# Mutational analysis of a minibinder against nucleoside diphosphate kinase

The target was nucleoside diphosphate kinase, an enzyme that transfers phosphate from nucleoside triphosphates to diphosphates. The site comprised helices, adjoining loops and part of a strand, with a mixture of aromatic, aliphatic and charged side chains.

Target sequence: MDRTFIMIKPDGIQRGLVGEIIHRFEMRGMKIVALKLMKISEELAQKHYAEHVGKKFFPTLLKYITSAPVIVAIIEGLDAVQQVRKMVGSTLPSEAAVGTIRHDYGQELPLNVIHASDSHSSAEREIGLYFDDDEILEYELDEYKWVFSFQDD

Starting binder, 63 residues with two helices: GEDDPNESGPARIRRLQREIFENSVDQLLEERVVASGGVPSQAQLRAWRREAMRISRIELAEL

Here is the predicted structure of the unmutated complex.
């Protein structure tokens, strides 16, 4: 099992896509192990977007990302980092496959609804930035016997 | 100031996204002009701006 981080961006929330997006992960047999609506603090935004600090757009990026709430979640499943990225789809319109979140709900760059961690190391970093350990829940899904082919019992 | 009481939440989001985009494009274009070492023609400036816009759209989408 693997864990990845997602963020439903302010445009995804404004378009009423939160339930639809979460539902897609659940339909795939993936488990939500953390989920919250939050407003990103300036301190957190500076840590998350640290690679952009010297860019001219950075002060306005801070205003943007702290001005409206986002939904953040941790999604667990087999190869979750890669599989969630596949479900999200390519950033480029010509590469986004039909049935991906970005193809189905994104119309024009840069408005692309959702962020998903692009690697295992990015997922660990982003999970640690956004969630405390007590916000990450360990529990069992009864449906796992219908999702996975080799289980104890 | 920054808080316009007549600006809706969605309108504010769109304005900030546009400002991020314009600042990204301006920086890329300025860097390209400096790197060229000369005074670009109008045709070069238009071409360089189109490329800067393309790069900026992708970068903002990856934030």
């Amino acid at each position: 099992m693997d864990r990845t981080f997602i963020m439903i961006k302010p445009d995804g929330i404004q378009r009423g896509l939160v339930g639809e997006i979460i539902h897609r992960f659940e339909m795939r047999g993936m488990k939500i192990v953390a989920l919250k609506l939050m407003k990103i603090s300036e301190e957190l935004a500076q840590k998350h977007y640290a690679e952009h600090v010297g860019k001219k757009f950075f002060p306005t990026l801070l205003k943007y990302i702290t001005s409206a709430p986002v939904i953040v979640a941790i999604i667990e499943g087999l190869d979750a980092v890669q599989q969630v990225r596949k479900m999200v789809g390519s950033t480029l319109p010509s590469e986004a496959a039909v049935g991906t979140i970005r193809h189905d709900y994104g119309q024009e760059l840069p408005l692309n609804v959702i962020h998903a961690s692009d690697s295992h190391s990015s997922a660990e970093r982003e999970i640690g930035l956004y969630f405390d350990d007590d916000e990450i829940l360990e529990y069992e899904l009864d449906e796992y016997k219908w999702v996975f082919s080799f289980q104890d019992d | 100031g920054e808080d316009d009481p007549n600006e809706s939440g969605p309108a504010r989001i769109r304005r900030l996204q546009r400002e991020i985009f314009e600042n990204s494009v301006d920086q890329l274009l300025e860097e390209r002009v400096v790197a060229s070492g000369g005074v670009p023609s109008q045709a070069q400036l238009r071409a360089w701006r189109r490329e800067a816009m393309r790069i900026s759209r992708i970068e903002l989408a990856e934030l």

All structures were computed, and each effect on binding was judged from a prediction of the interface rather than measured. Mutations refer to the binder, and each mutant was made from and compared with the working design, the best at that point.

1. L63I altered the terminal leucine, which lay against target Tyr49, His52 and Leu61 and hydrogen-bonded to Tyr49 through its backbone. Predicted binding was essentially unchanged, and leucine was retained. Isoleucine preserved all but the His52 contact, suggesting some latitude in aliphatic shape.

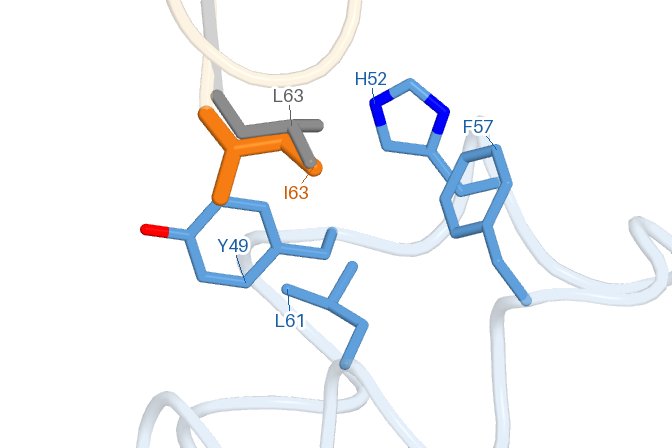
L63I beside target Tyr49, His52 and Leu61, with the old side chain gray, the new one orange and target residues blue. The close-ups each come from a single predicted structure, whose polar contacts are dashed; a bond that most other predictions lack is treated as absent in the text.

2. L16R+N23D+R57K+L63F changed residues touching, respectively, target Thr60, Lys63 and Tyr64; Lys56 and Phe57; Leu109; and the Tyr49 patch. The mutant ranked lower. These contacts persisted, and binder Arg16 added hydrogen bonds to target Ser67 and the Lys63 backbone. The cost of placing two new charges against partly nonpolar surface may have outweighed those bonds.

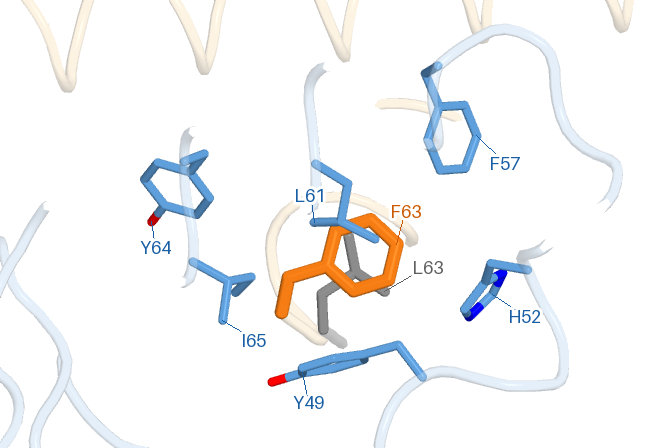
L63F with target Tyr49, His52, Phe57 and Leu61.

3. Q17Y replaced a glutamine that rested on target Tyr64 and hydrogen-bonded to it. The calculation disfavored the change. Tyrosine reached target Pro110 and Leu111 and bonded to the Pro110 backbone, but lost the bond to Tyr64, which was possibly worth more than the added packing.

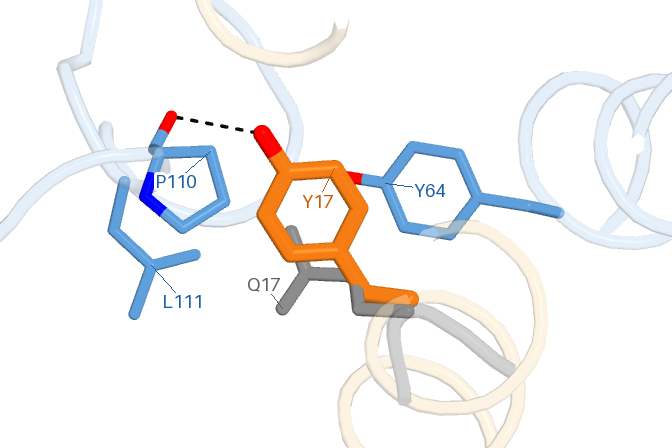
Q17Y with target Tyr64, Pro110 and Leu111.

4. In E19D+Q27R+L60V+A61P, the first two original residues hydrogen-bonded to target Thr60 and the Lys56 backbone. The other two touched target Pro110, and the alanine backbone bonded to target Lys9 and Asn112. Predicted binding was sharply reduced. The mutant could not be placed reliably, leaving its contacts unknown. Proline, which lacks an amide hydrogen, may have distorted the end of helix 2, but was not tested alone.

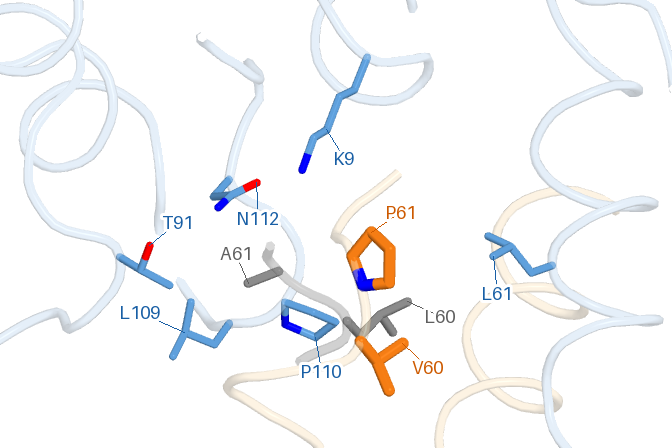
A61P and L60V, laid onto the earlier design's pose, with target Lys9, Pro110 and Asn112.

5. E59Q neutralized a glutamate that formed a salt bridge with target Lys55 and touched Phe57. It was predicted to be tolerated, without gain, and was not adopted. Glutamine kept only the Phe57 contact, implying that the bridge contributed little.

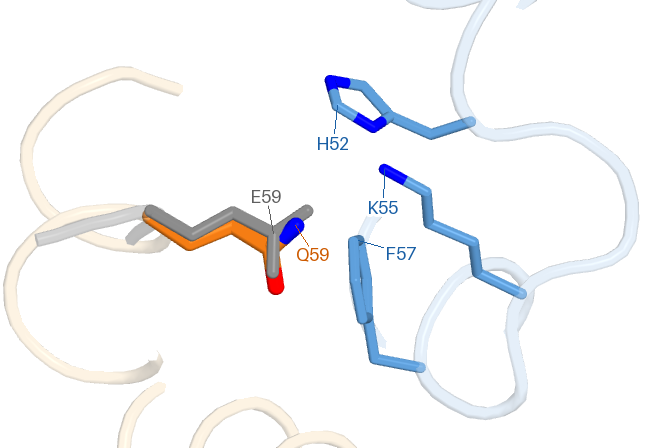
E59Q with target His52, Lys55 and Phe57.

6. P10L+Q17Y+S24L+L63F replaced a proline that grazed target Gln14, together with residues contacting target Tyr64, Phe57 and the Tyr49 patch. Predicted affinity was lower, and no dependable binding mode emerged. Q17Y, already disfavored alone, may have contributed.

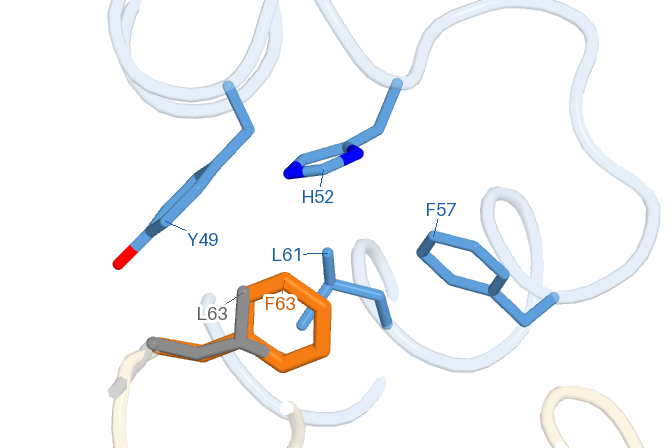
L63F beside target Tyr49, His52, Phe57 and Leu61.

7. P10A+N23L+Q42E+M53E changed the same proline, an asparagine lying against target Lys56 and Phe57, and two helix 2 residues without lasting target contacts. The combination was favored by the calculation and became the working design. Contact partners stayed the same. Leucine may better suit the phenyl ring and the lysine's hydrocarbon stem, and alanine may stabilize helix 1, but no mutation was isolated.

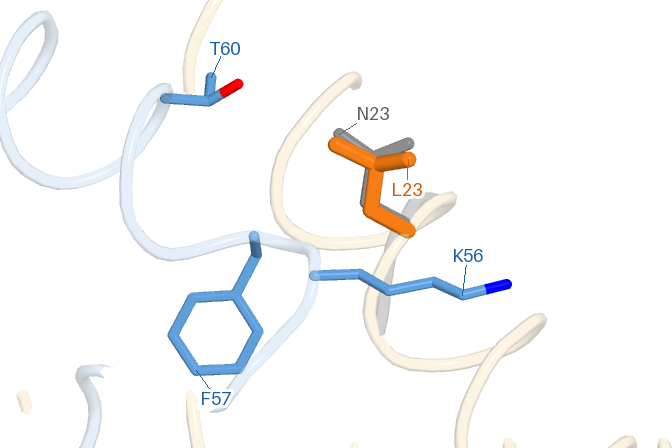
N23L with target Lys56, Phe57 and Thr60.

8. V39T altered a valine in the loop between the helices that made no persistent target contact. Predicted binding was improved, and the mutation was carried forward. Threonine also stayed off the interface, but binder Ile13 gained contacts with target Pro10, Asp11 and Gln14, while binder Arg57 and Ala61 left target Leu109 and Pro110, respectively. The loop may have indirectly changed how the helices were seated.

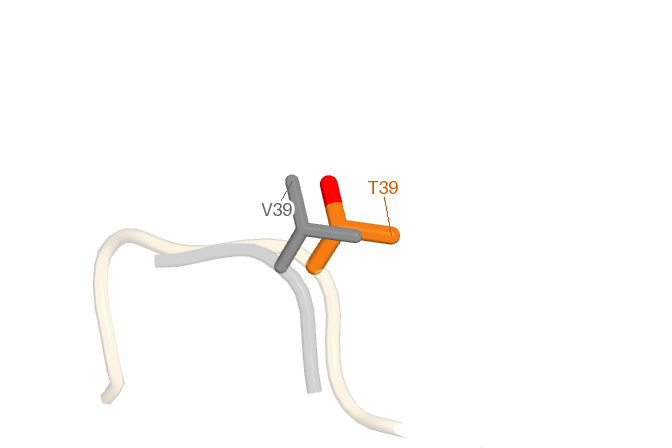
V39T, with the old binder laid onto the new pose and no target residue near enough to draw.

9. E19M+F21Y+S24Q+R57K replaced a glutamate bonded to target Thr60, residues touching target Pro110 and Phe57, and an arginine engaging target Leu92 and the Glu108 backbone. This mutant ranked far lower. Methionine lost the Thr60 hydrogen bond, tyrosine left Pro110, glutamine stayed on Phe57 and lysine moved to target Leu109. Binder Ile13 also lost target Asp11 and Gln14, suggesting a disturbance spread over both helices.

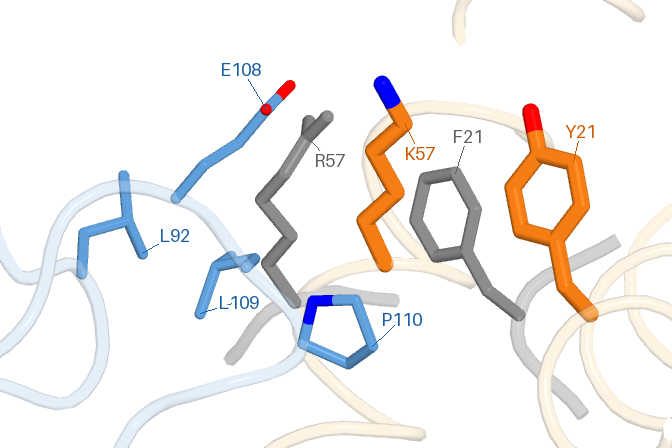
R57K and F21Y with target Leu92, Glu108, Leu109 and Pro110.

10. A10S+I20F+F21A+R54M included the isoleucine nestled among target Phe57, Thr60, Leu61, Tyr64 and Leu111. The other residues touched target Gln14, Pro110 and Leu92, respectively, and the arginine also paired with target Glu95. The set was predicted to be severely damaging. Binder Phe20 kept only Phe57 and Leu61, and the other three positions largely disengaged. A rigid ring may have fitted poorly where isoleucine had sat, although any of these losses could have mattered.

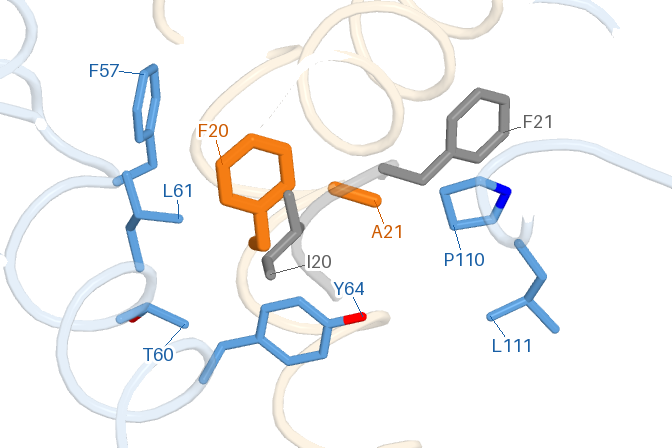
I20F and F21A with target Phe57, Leu61, Tyr64 and Pro110.

11. A47E added a charge at a helix 2 position lacking steady target contact. The mutant ranked about level and was not kept. Glutamate likewise found no partner, and a new salt bridge from binder Asp3 to target Lys63 brought no evident benefit.

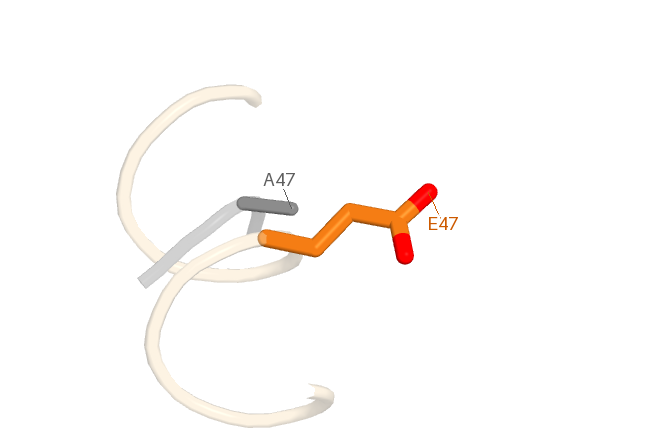
A47E, with no target residue close enough to draw.

12. Q44E changed another helix 2 residue outside the interface. Predicted affinity was similar, so the working design stood. The glutamate remained unengaged, while binder Asp3 again paired with target Lys63 and binder Arg54 lost its bridge to target Glu95. These changes were presumably minor or offsetting.

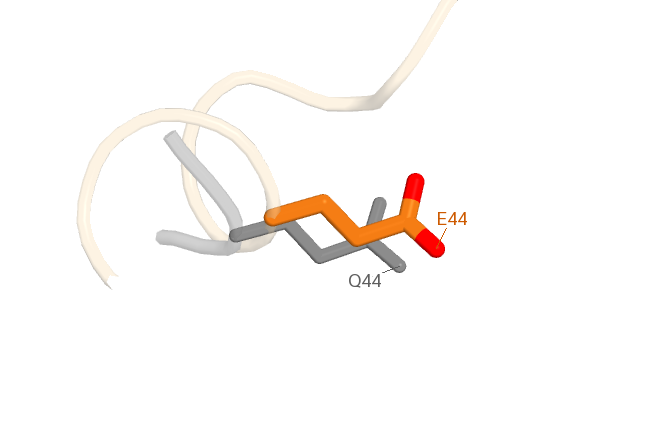
Q44E, with no target residue within drawing range.

13. E2W+I20F+L23D+I58H replaced a glutamate paired with target Lys63, the nestled isoleucine, the leucine on target Lys56 and Phe57, and an isoleucine on target Leu92. The calculation strongly disfavored it. Tryptophan touched Lys63 without a salt bridge, and phenylalanine missed target Leu111. Aspartate bonded to target Thr60, which binder Glu19 released, and histidine bonded to target Thr91. The new polar bonds apparently could not compensate for poorer hydrophobic packing.

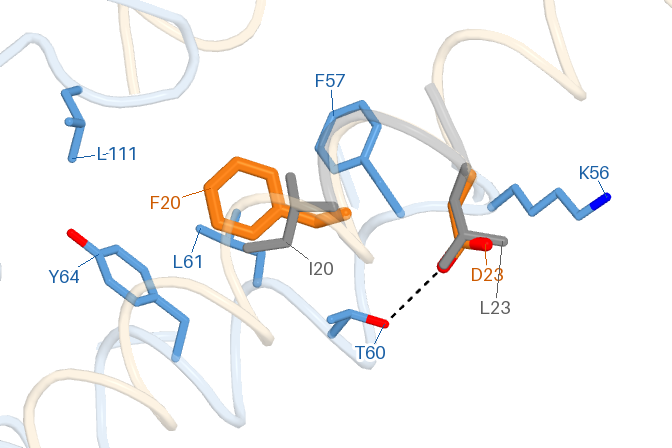
I20F and L23D with target Lys56, Phe57, Thr60 and Leu111.

14. W48F shrank a helix 2 aromatic residue that had no regular target partner. The change was predicted to be neutral and was not retained. Phenylalanine also made no steady contact. The bridge from binder Arg54 to target Glu95 again disappeared, as did a possibly repulsive approach of binder Glu62 to target Asp118.

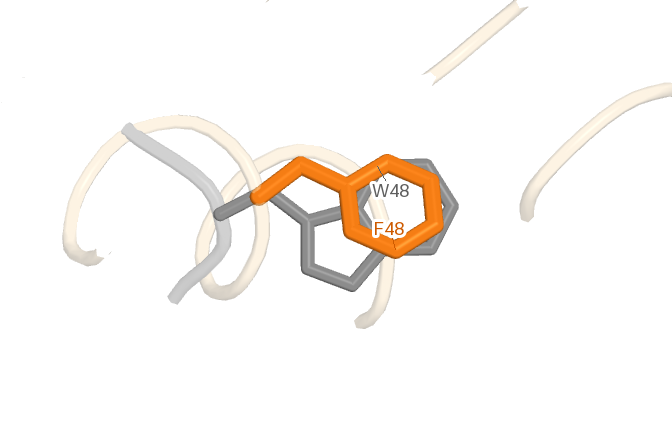
W48F, with no target residue near enough to show.

15. I20M+L23T+R54Q+E59D altered two aliphatic residues around target Phe57 and the salt-bridge partners of target Glu95 and Lys55. Predicted binding was reduced. Methionine lost target Phe57 and Leu111, threonine kept the leucine's partners, and binder Gln54 and Asp59 disengaged. Since each bridge had previously been lost without penalty, weaker helix 1 packing seemed the likelier cause.

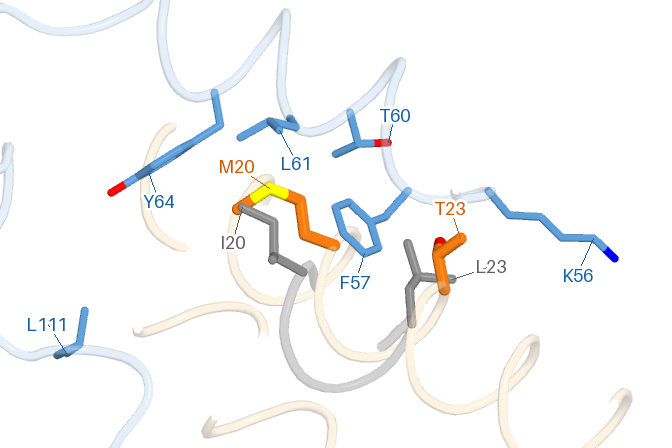
I20M and L23T with target Lys56, Phe57, Tyr64 and Leu111.

16. In R12K+E19R+L60T+A61T, the original arginine brushed target Ser67, the glutamate bonded to Thr60, and the leucine covered Phe57 and Pro110. The alanine touched target Thr91 and bonded through its backbone to Lys9 and Arg102. The mutant ranked lower. The Thr60 and Arg102 bonds vanished and binder position 60 lost its packing, losses that the broader contacts of binder Thr61 seemingly did not offset.

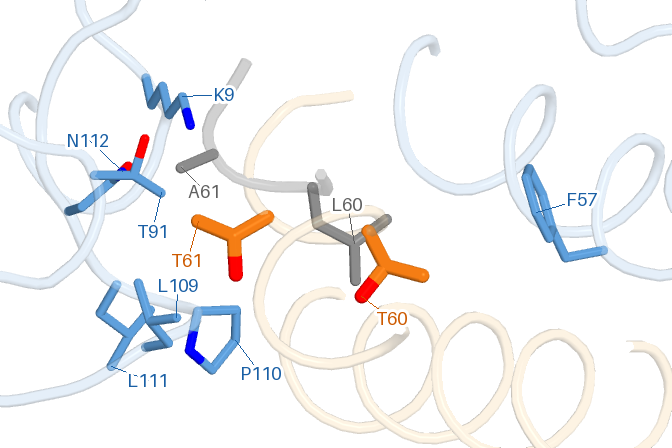
A61T and L60T with target Lys9, Phe57, Thr91 and Pro110.

17. Q17I replaced the glutamine that now hydrogen-bonded to both target Asp11 and Tyr64. It was predicted to be damaging. Isoleucine still touched Tyr64 but could form neither bond, and binder Ile13, Ile20 and Phe21 each lost a contact. Together with Q17Y, this suggested that the glutamine's amide helped position helix 1.

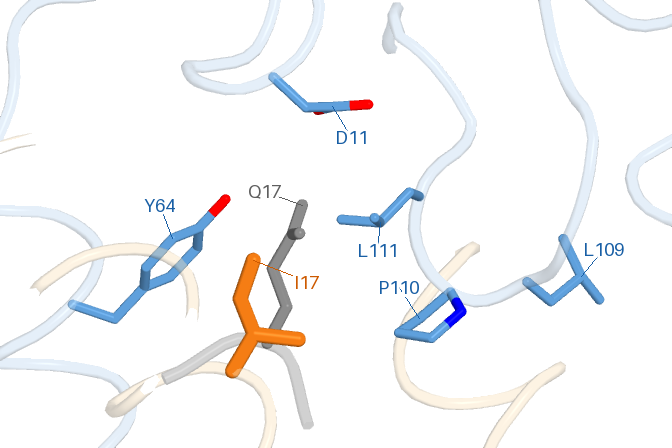
Q17I with target Asp11, Tyr64, Pro110 and Leu111.

The best design overall was mutant 8, which carried P10A+N23L+V39T+Q42E+M53E. It ranked far above the starting binder and had a confidently predicted interface.

Final sequence: GEDDPNESGAARIRRLQREIFELSVDQLLEERVVASGGTPSEAQLRAWRREAERISRIELAEL

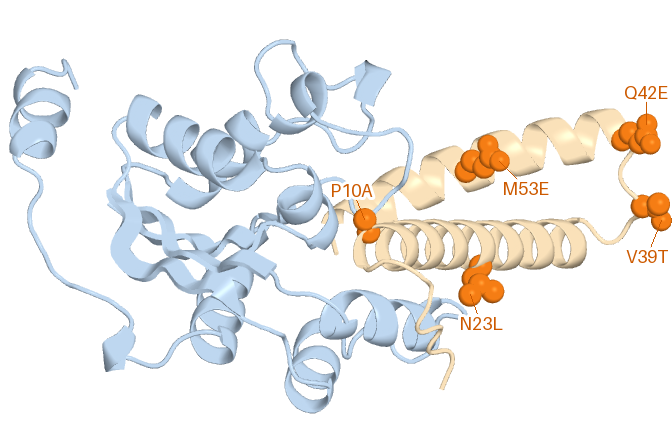
The final complex, with the target pale blue, the binder pale orange and side chains that differ from the start as orange spheres.

The predictions favored a binder whose first helix presented aliphatic side chains (Ile13, Leu16, Ile20 and Leu23) to the target surface around Phe57, Leu61 and Tyr64, with Ile13 also reaching target Asp11 and Gln14. Alongside these, binder Gln17 and Glu19 supplied hydrogen bonds and Phe21 covered target Pro110. At the binder's other end, Ile58, Leu60 and an aliphatic residue at position 63 provided nonpolar packing, while the backbone of the last three residues bonded to target Lys9, Arg102, His115 and Tyr49.

Single mutations gave the clearest support to glutamine at binder position 17 and threonine at loop position 39, whereas the salt bridges to target Lys55 and Glu95 appeared individually dispensable. The calculations argued against trading the Gln17 hydrogen bonds for hydrophobic bulk. With less certainty, because the mutations came in groups, they also disfavored phenylalanine or methionine at binder position 20, aspartate or threonine at 23, and replacement of Glu19, Phe21, Leu60 or Ala61.